The binder covers a mostly helical surface on its target, a bacterial HNH nuclease domain-containing protein. Valines and leucines run along one stretch of helix, with arginines scattered around them and an exposed phenylalanine toward one end.

Target sequence: MSEQLTTGVLDDGADARRRYVTAAVKVRLHQRLFRERVLSAYQEQCALCRLRHASLLDAAHIIPDSSSDGEPMVRNGVALCKIHHAAFDQNILGIRPDHVVQIRRDILDEVDGPMLRFGLQQMHGQKIIVPKRTEFKPDETALERRYQAFLEA

Starting binder, a 94-residue minibinder: MTFEEALDRLADELRRLHRELDEYRRAGEADIGVRDEFWVKAYKAAMRLIEEFYEENPRAPIELGPRFAEFYERAFDAVMAGDEERLERAIRGR

Backbone model:
Amino acid sequence: MSEQLTTGVLDDGADARRRYVTAAVKVRLHQRLFRERVLSAYQEQCALCRLRHASLLDAAHIIPDSSSDGEPMVRNGVALCKIHHAAFDQNILGIRPDHVVQIRRDILDEVDGPMLRFGLQQMHGQKIIVPKRTEFKPDETALERRYQAFLEA
Amino acid sequence: MTFEEALDRLADELRRLHRELDEYRRAGEADIGVRDEFWVKAYKAAMRLIEEFYEENPRAPIELGPRFAEFYERAFDAVMAGDEERLERAIRGR
């Protein structure tokens, strides 16, 4: 068995391992950076219900298929409490480019407890709260594309 | 560089960022734009160090990546909270 073949395989494995580890660290830190910047831009408050507890908030991606080119895009994020984040991801609620919340029609017709009524149904037609600084406001094109996906769900 | 050296360099950078941000806080000037700049600075410093470490040590254990990230997260949370004692505890316990 040639030592060169074994060495070549080990070198290839080492390089692949290096790239895997640094990419995994990058993903982890990039997601953390995105979360911190988005939550700060929204003053650690849910854009819909104004819940102000960071441990109950997420930085929701408007466009899930985002570039990972090294700087988080705050304008592709919205601070949402965990329930509103899940509803947003599941297309139970949508956000129009003019910031108006739309609740999926079948959800509007349901009867349940206070979270359904006040947390979802009564959000219909309300505007989300966004950062005052333009550079941190949700990207209008991203919102439009995401809203079309919500309508088609 | 060694892994401990990478941790030392990150700790030094985070201490520097803590002192700088603390000046903004005491002046009442740590607004969202300033905090945003500090998040990016810390992220870039951390990524540069761990990438340099693995570039120089491509056979190093893969679990050192998560360990570096965990240290970064604890220490940087302390920086953003303005808690110097918490920062130094994170540095000692890395």

The binder meets this surface with its second and third helices and the loop between them. Each candidate is built on the best design so far, called the template, and compared with it. All structures and binding effects here come from computation, not from measurement.

Problem: After G65L, does the binder attach to the target better than before?

Solution: No, it is predicted to attach far less well. The glycine, in the third helix, only grazes target V21 and V25. Leucine rests against both and against T22, but binder Y54 loses T22 and binder E73 loses its salt bridge to target R32. The extra bulk may wedge the helices apart.

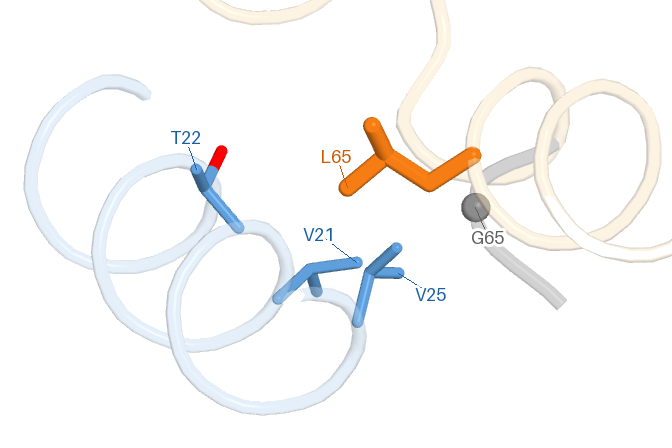
G65L beside target V21, T22 and V25, with the old side chain in gray, the new one in orange and the target's residues in blue. Only one of the repeated predictions is pictured each time, with dashes for its possible hydrogen bonds; only those that persist from model to model count as bonds in the text.

Problem: Would the G65I variant outcompete the template for the target?

Solution: No, it is expected to lose by a wide margin. Isoleucine reaches target V21, A24 and V25, and binder I50 gains V25. However, binder Y54 comes away from target R18 and T22, and binder I62 from V21. Again, filling this space seems to unseat the neighbors.

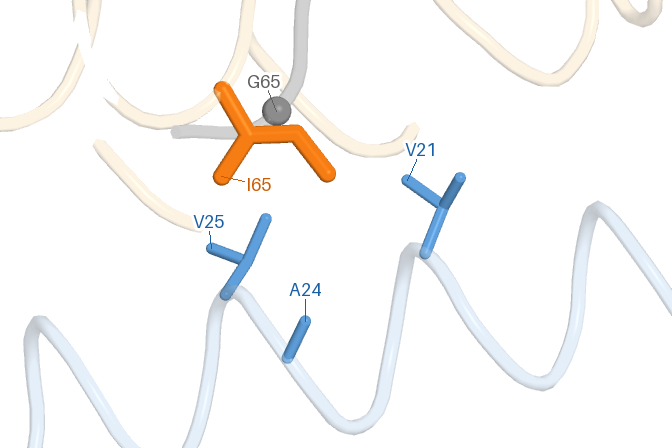
G65I with target V21, A24 and V25.

Problem: If A60F is made, does binding suffer?

Solution: Yes, predicted binding suffers badly. The alanine sits in the connecting loop, just brushing target R17. With phenylalanine, the binder cannot be placed reliably. The loop may lack room for a ring, though the contacts cannot show this.

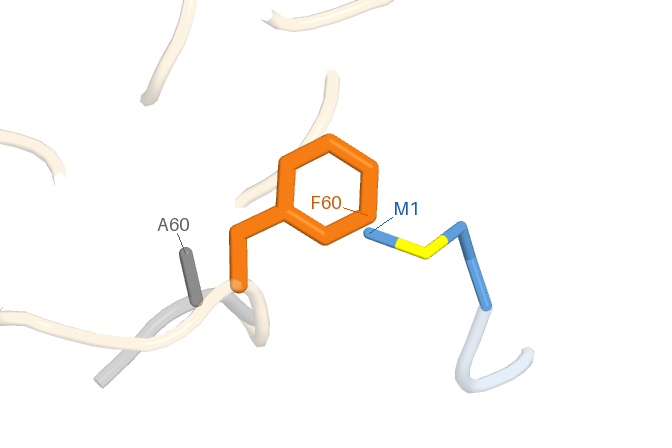
A60F with target M1.

Problem: Suppose we swap in G33A+K44R+E55F. Is that an upgrade for binding?

Solution: Yes, a predicted upgrade. All three lie in the second helix. The glycine hardly reaches target R133, whereas alanine nestles against F136 and generally favors a helix. Phenylalanine lies against target R18, which the glutamate only skimmed. Position 44 loses its salt bridge to target E71. No single change can take the credit, and all three enter the template.

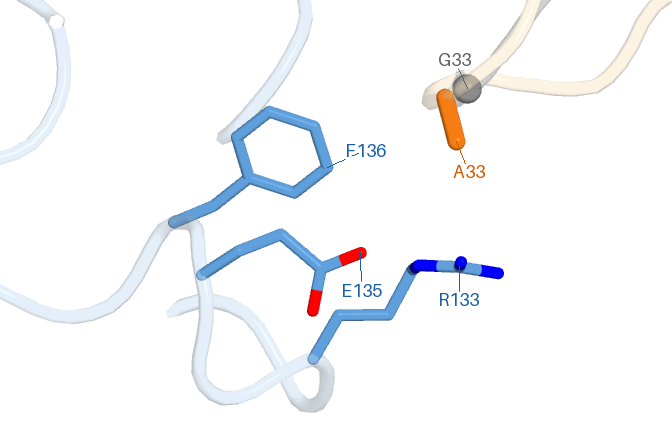
G33A with target R133, E135 and F136.

Problem: Suppose E51R+A69K+E73Q is introduced. What happens to binding?

Solution: It probably weakens sharply, and the model finds no trustworthy placement. In the template, binder E51 touches target T22, binder A69 touches R28, and binder E73 forms salt bridges with R28 and R32. Removing acids and adding bases plausibly clashes with this arginine-rich face, but the effects cannot be separated.

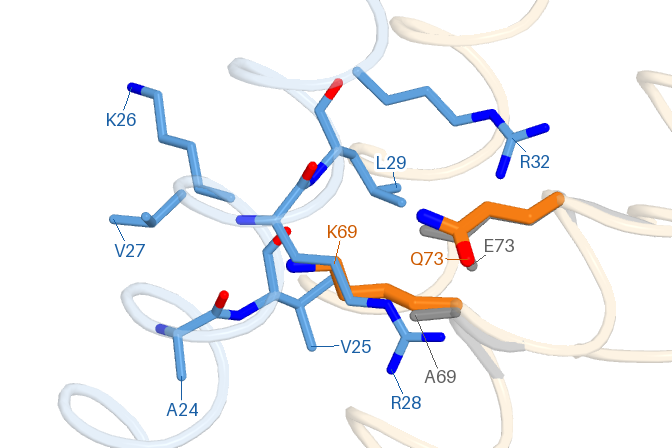
E73Q and A69K, with the variant laid onto the earlier design's pose, near target V25, R28, L29 and R32.

Problem: Does the binder hold the target better after Y72S?

Solution: No, the predicted hold is weaker. This third-helix tyrosine leans on target L29, and serine still touches it with much less surface. Other contacts shift: binder R35 gains a salt bridge to target E36, while binder D31 loses one to R133 and binder W39 leaves R37. The ring may help set how the binder sits.

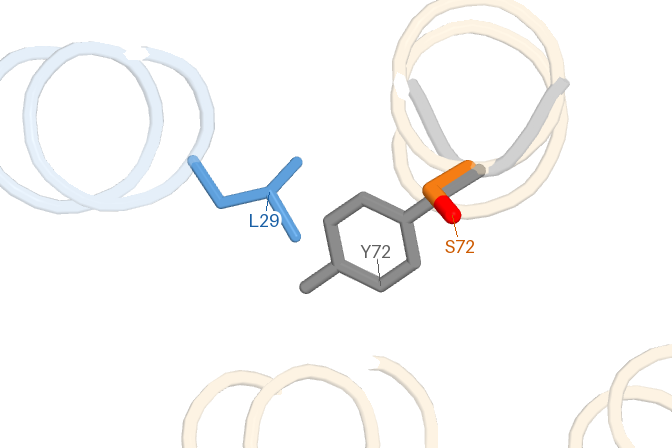
Y72S beside target L29, with the old binder laid onto the new pose.

Problem: Would the G65E variant beat the template to the target?

Solution: No, it is predicted to fall far behind, with no dependable bound arrangement. Glutamate brings bulk and charge to the spot facing target V21 and V25. Since leucine and isoleucine also fare badly here, limited space is the likeliest shared cause.

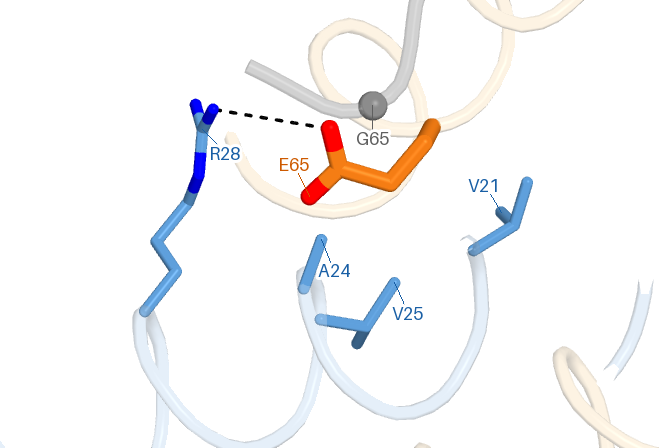
G65E with target V21, A24, V25 and R28.

Problem: If Y72L is made, does binding suffer?

Solution: Yes, modelled binding drops. Leucine keeps the contact with target L29, and binder A69 joins it there. Yet, as with serine, binder D31 loses target R133 and binder W39 loses R37, and binder M47 also leaves V25. Being hydrophobic is apparently not enough at this position.

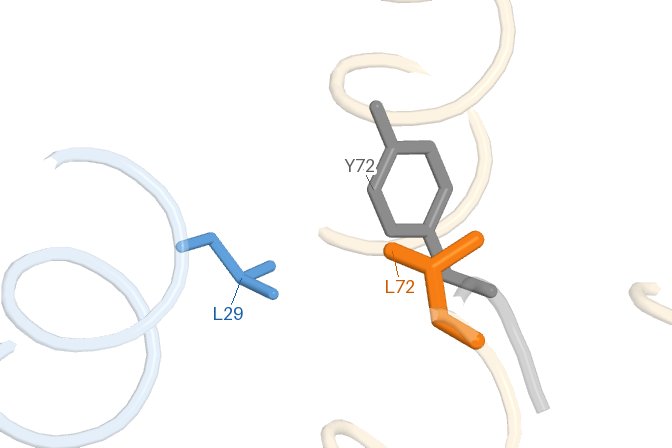
Y72L with target L29.

Problem: Is swapping in E73K an upgrade?

Solution: No, it is a large predicted downgrade. The glutamate pairs with target R28 and R32, whereas lysine pairs with neither and scarcely reaches R32. The second helix shifts too, with binder Y43 leaving target H30 and L33 for P72. The acid likely anchors the third helix to the arginines.

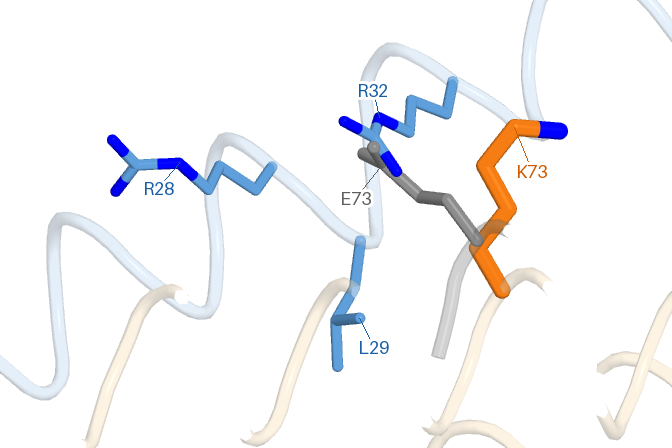
E73K with target R28, L29 and R32.

Problem: What happens to binding when Y43R+R44Y+I50L is introduced?

Solution: It is predicted to weaken greatly, and the binder's position becomes uncertain. In the template, binder Y43 lies across target L29, H30 and L33, binder R44 has no lasting contact, and binder I50 only skims target T22 and V25. Losing the tyrosine is the natural suspect, though this candidate cannot isolate it.

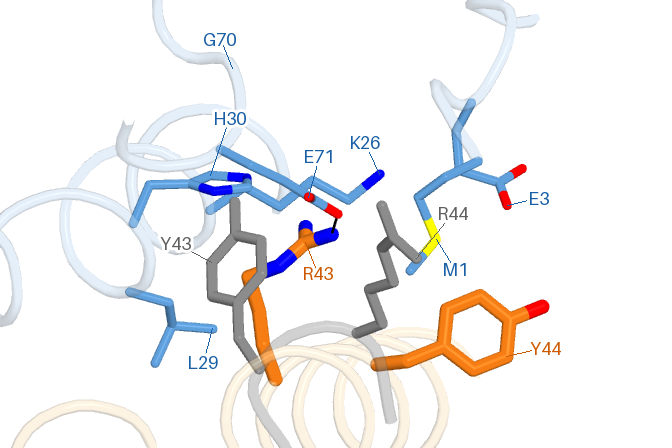
Y43R and R44Y, with target residues including K26, L29, H30 and E71.

Problem: After Y72W, does the binder attach better?

Solution: No, it is expected to attach less well. Tryptophan keeps target L29 and adds R32, but binder E73 no longer lies against that arginine, and binder P58 leaves target A14. With smaller and larger replacements all behind, tyrosine's particular shape seems to fit best.

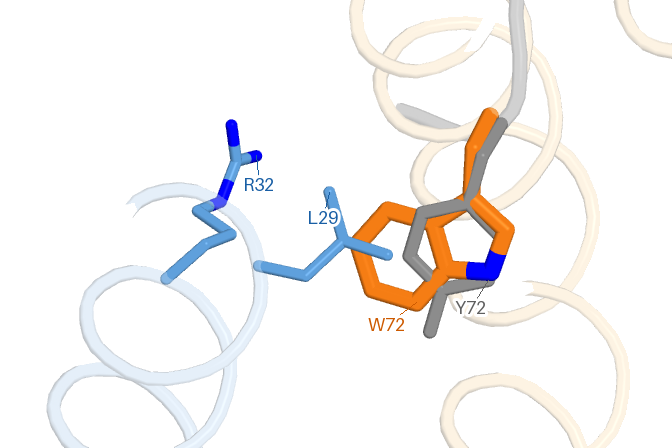
Y72W with target L29 and R32.

Problem: Would the I32L+Y43D+D77E variant outcompete the template?

Solution: No, it is predicted to lose heavily, and no reliable complex emerges. In the template, binder I32 touches target S40, A41 and F136, and binder D77 pairs with R32. Those two changes are chemically mild, while Y43D replaces a ring with a short acid beside the target's leucines. That is the likeliest cause, although it is not tested alone.

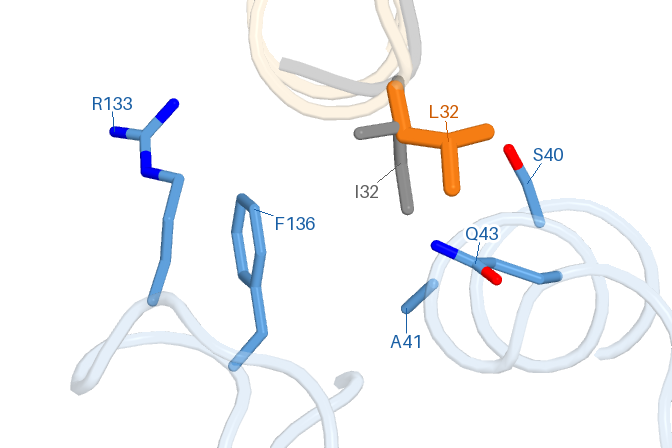
I32L with target S40, A41, Q43, R133 and F136.

Problem: If Y43R is made on its own, does binding suffer?

Solution: Yes, predicted binding falls steeply. Arginine gives up the tyrosine's contacts with target L29, H30 and L33 and puts its positive charge near target K26. This change alone is enough for a large loss. Since the aspartate candidate also fares badly, the missing ring may matter more than the sign of the charge.

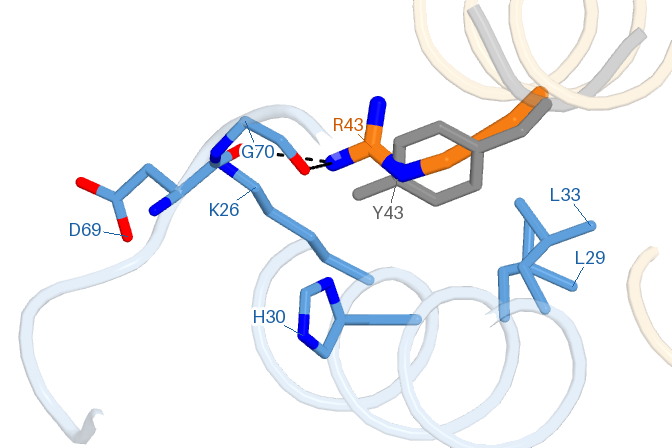
Y43R with target K26, L29, H30, L33, D69 and G70.

Problem: Suppose we swap in F55R. Is that an upgrade?

Solution: Yes, the prediction is an upgrade. Phenylalanine lies against target R18, while arginine hardly meets it. Elsewhere, binder R44 gains a salt bridge to target E71, and binder Y43 trades H30 for E71. The local contacts do not explain the gain, but the ring is evidently dispensable. F55R joins the template.

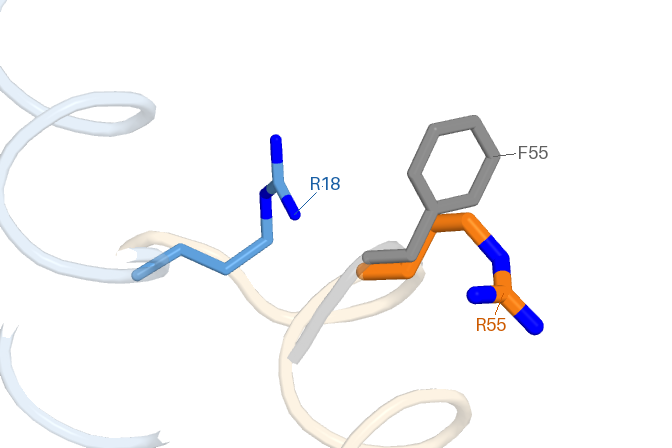
F55R with target R18.

Problem: Suppose W39R is introduced. What happens to binding?

Solution: It likely improves. This second-helix tryptophan touches target L33 and E36, and arginine keeps only E36. A positive side chain plausibly suits that acidic neighbor, although no salt bridge appears. Binder P58 gains a backbone hydrogen bond to target R17. Against that, binder E73 loses its salt bridge to R32 and binder D77 sits near the like-charged E36, so the contacts explain the gain only partly. W39R is carried forward.

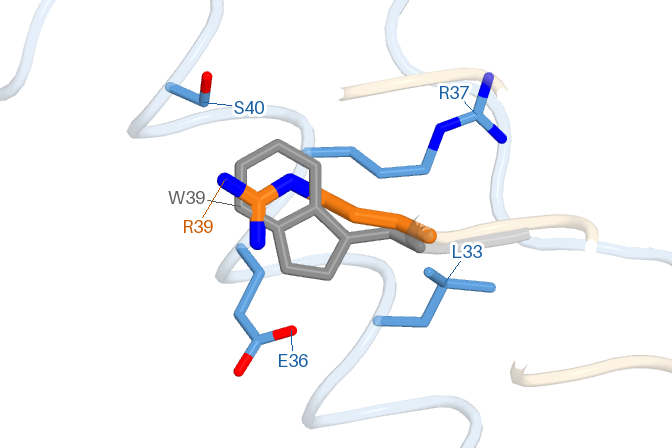
W39R with target L33, E36, R37 and S40.

Problem: Does the binder attach better after A69K+E70I+D77F?

Solution: No, its predicted attachment is far weaker. Lysine still touches target R28 but brings a like charge to it. Isoleucine loses the glutamate's faint contact with R28, and phenylalanine gives up the aspartate's salt bridge to target R32. Binder E73 switches its pairing from R28 to R32. Together, the changes probably leave the third helix too poorly charged for these arginines.

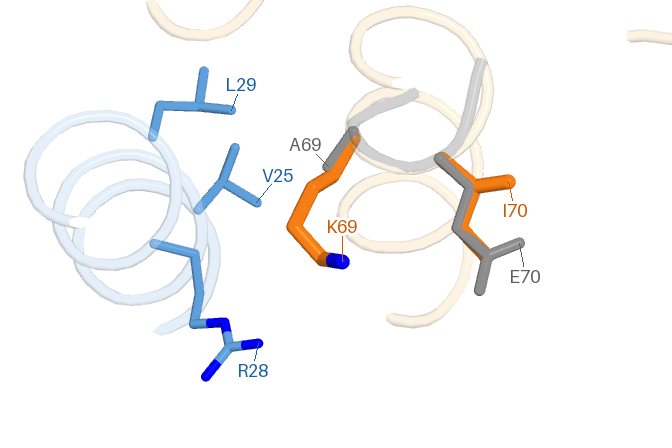
A69K and E70I with target V25, R28 and L29.

Problem: Would the V40W variant outcompete the template?

Solution: No, it is predicted to lose. The second-helix valine touches target R37, while tryptophan spreads across L33, R37, E71 and P72. Binder I32 and Y43 gain contacts too. The contacts do not explain this loss, a reminder that touching more of the target need not help.

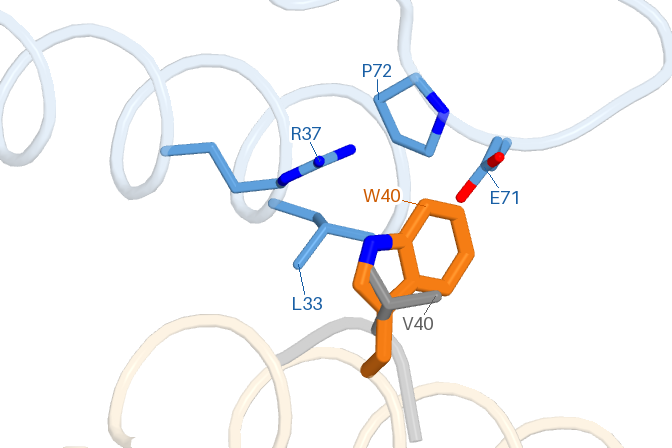
V40W with target L33, R37, E71 and P72.

The best design overall carries G33A+W39R+K44R+E55R relative to the start. It is predicted to bind far better than the starting binder, with a confidently modelled interface.

Final sequence: MTFEEALDRLADELRRLHRELDEYRRAGEADIAVRDEFRVKAYRAAMRLIEEFYRENPRAPIELGPRFAEFYERAFDAVMAGDEERLERAIRGR

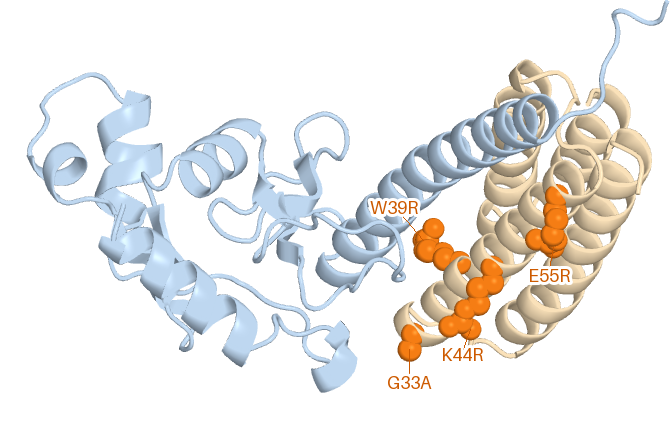
The final complex, with the target in pale blue, the binder in pale orange and the side chains that differ from the start as orange spheres.

So what does this target want? The predictions favor a close nonpolar fit along its helix: binder Y43 against L29 and L33, binder Y72 against L29, and binder M47, Y54 and I62 over the stretch around V21 and V25. Binder positions 65 and 60 do best left as glycine and alanine. At one end, binder I32 and A33 cover target F136, and at the other the loop's backbone hydrogen bonds to target R17.

Around that core, the predictions favor complementary charge. Binder D36, E73 and D77 pair with target R37, R28 and R32, respectively. Binder R44 and R59 pair with target E71 and D11, and binder R39 lies beside target E36. Arginine is also preferred to phenylalanine at binder position 55, for unclear reasons.

What they disfavor is replacing binder Y43 or Y72, making the third helix more positive opposite target R28 and R32, and adding bulk at binder positions 40, 60 or 65, even when it creates new contacts.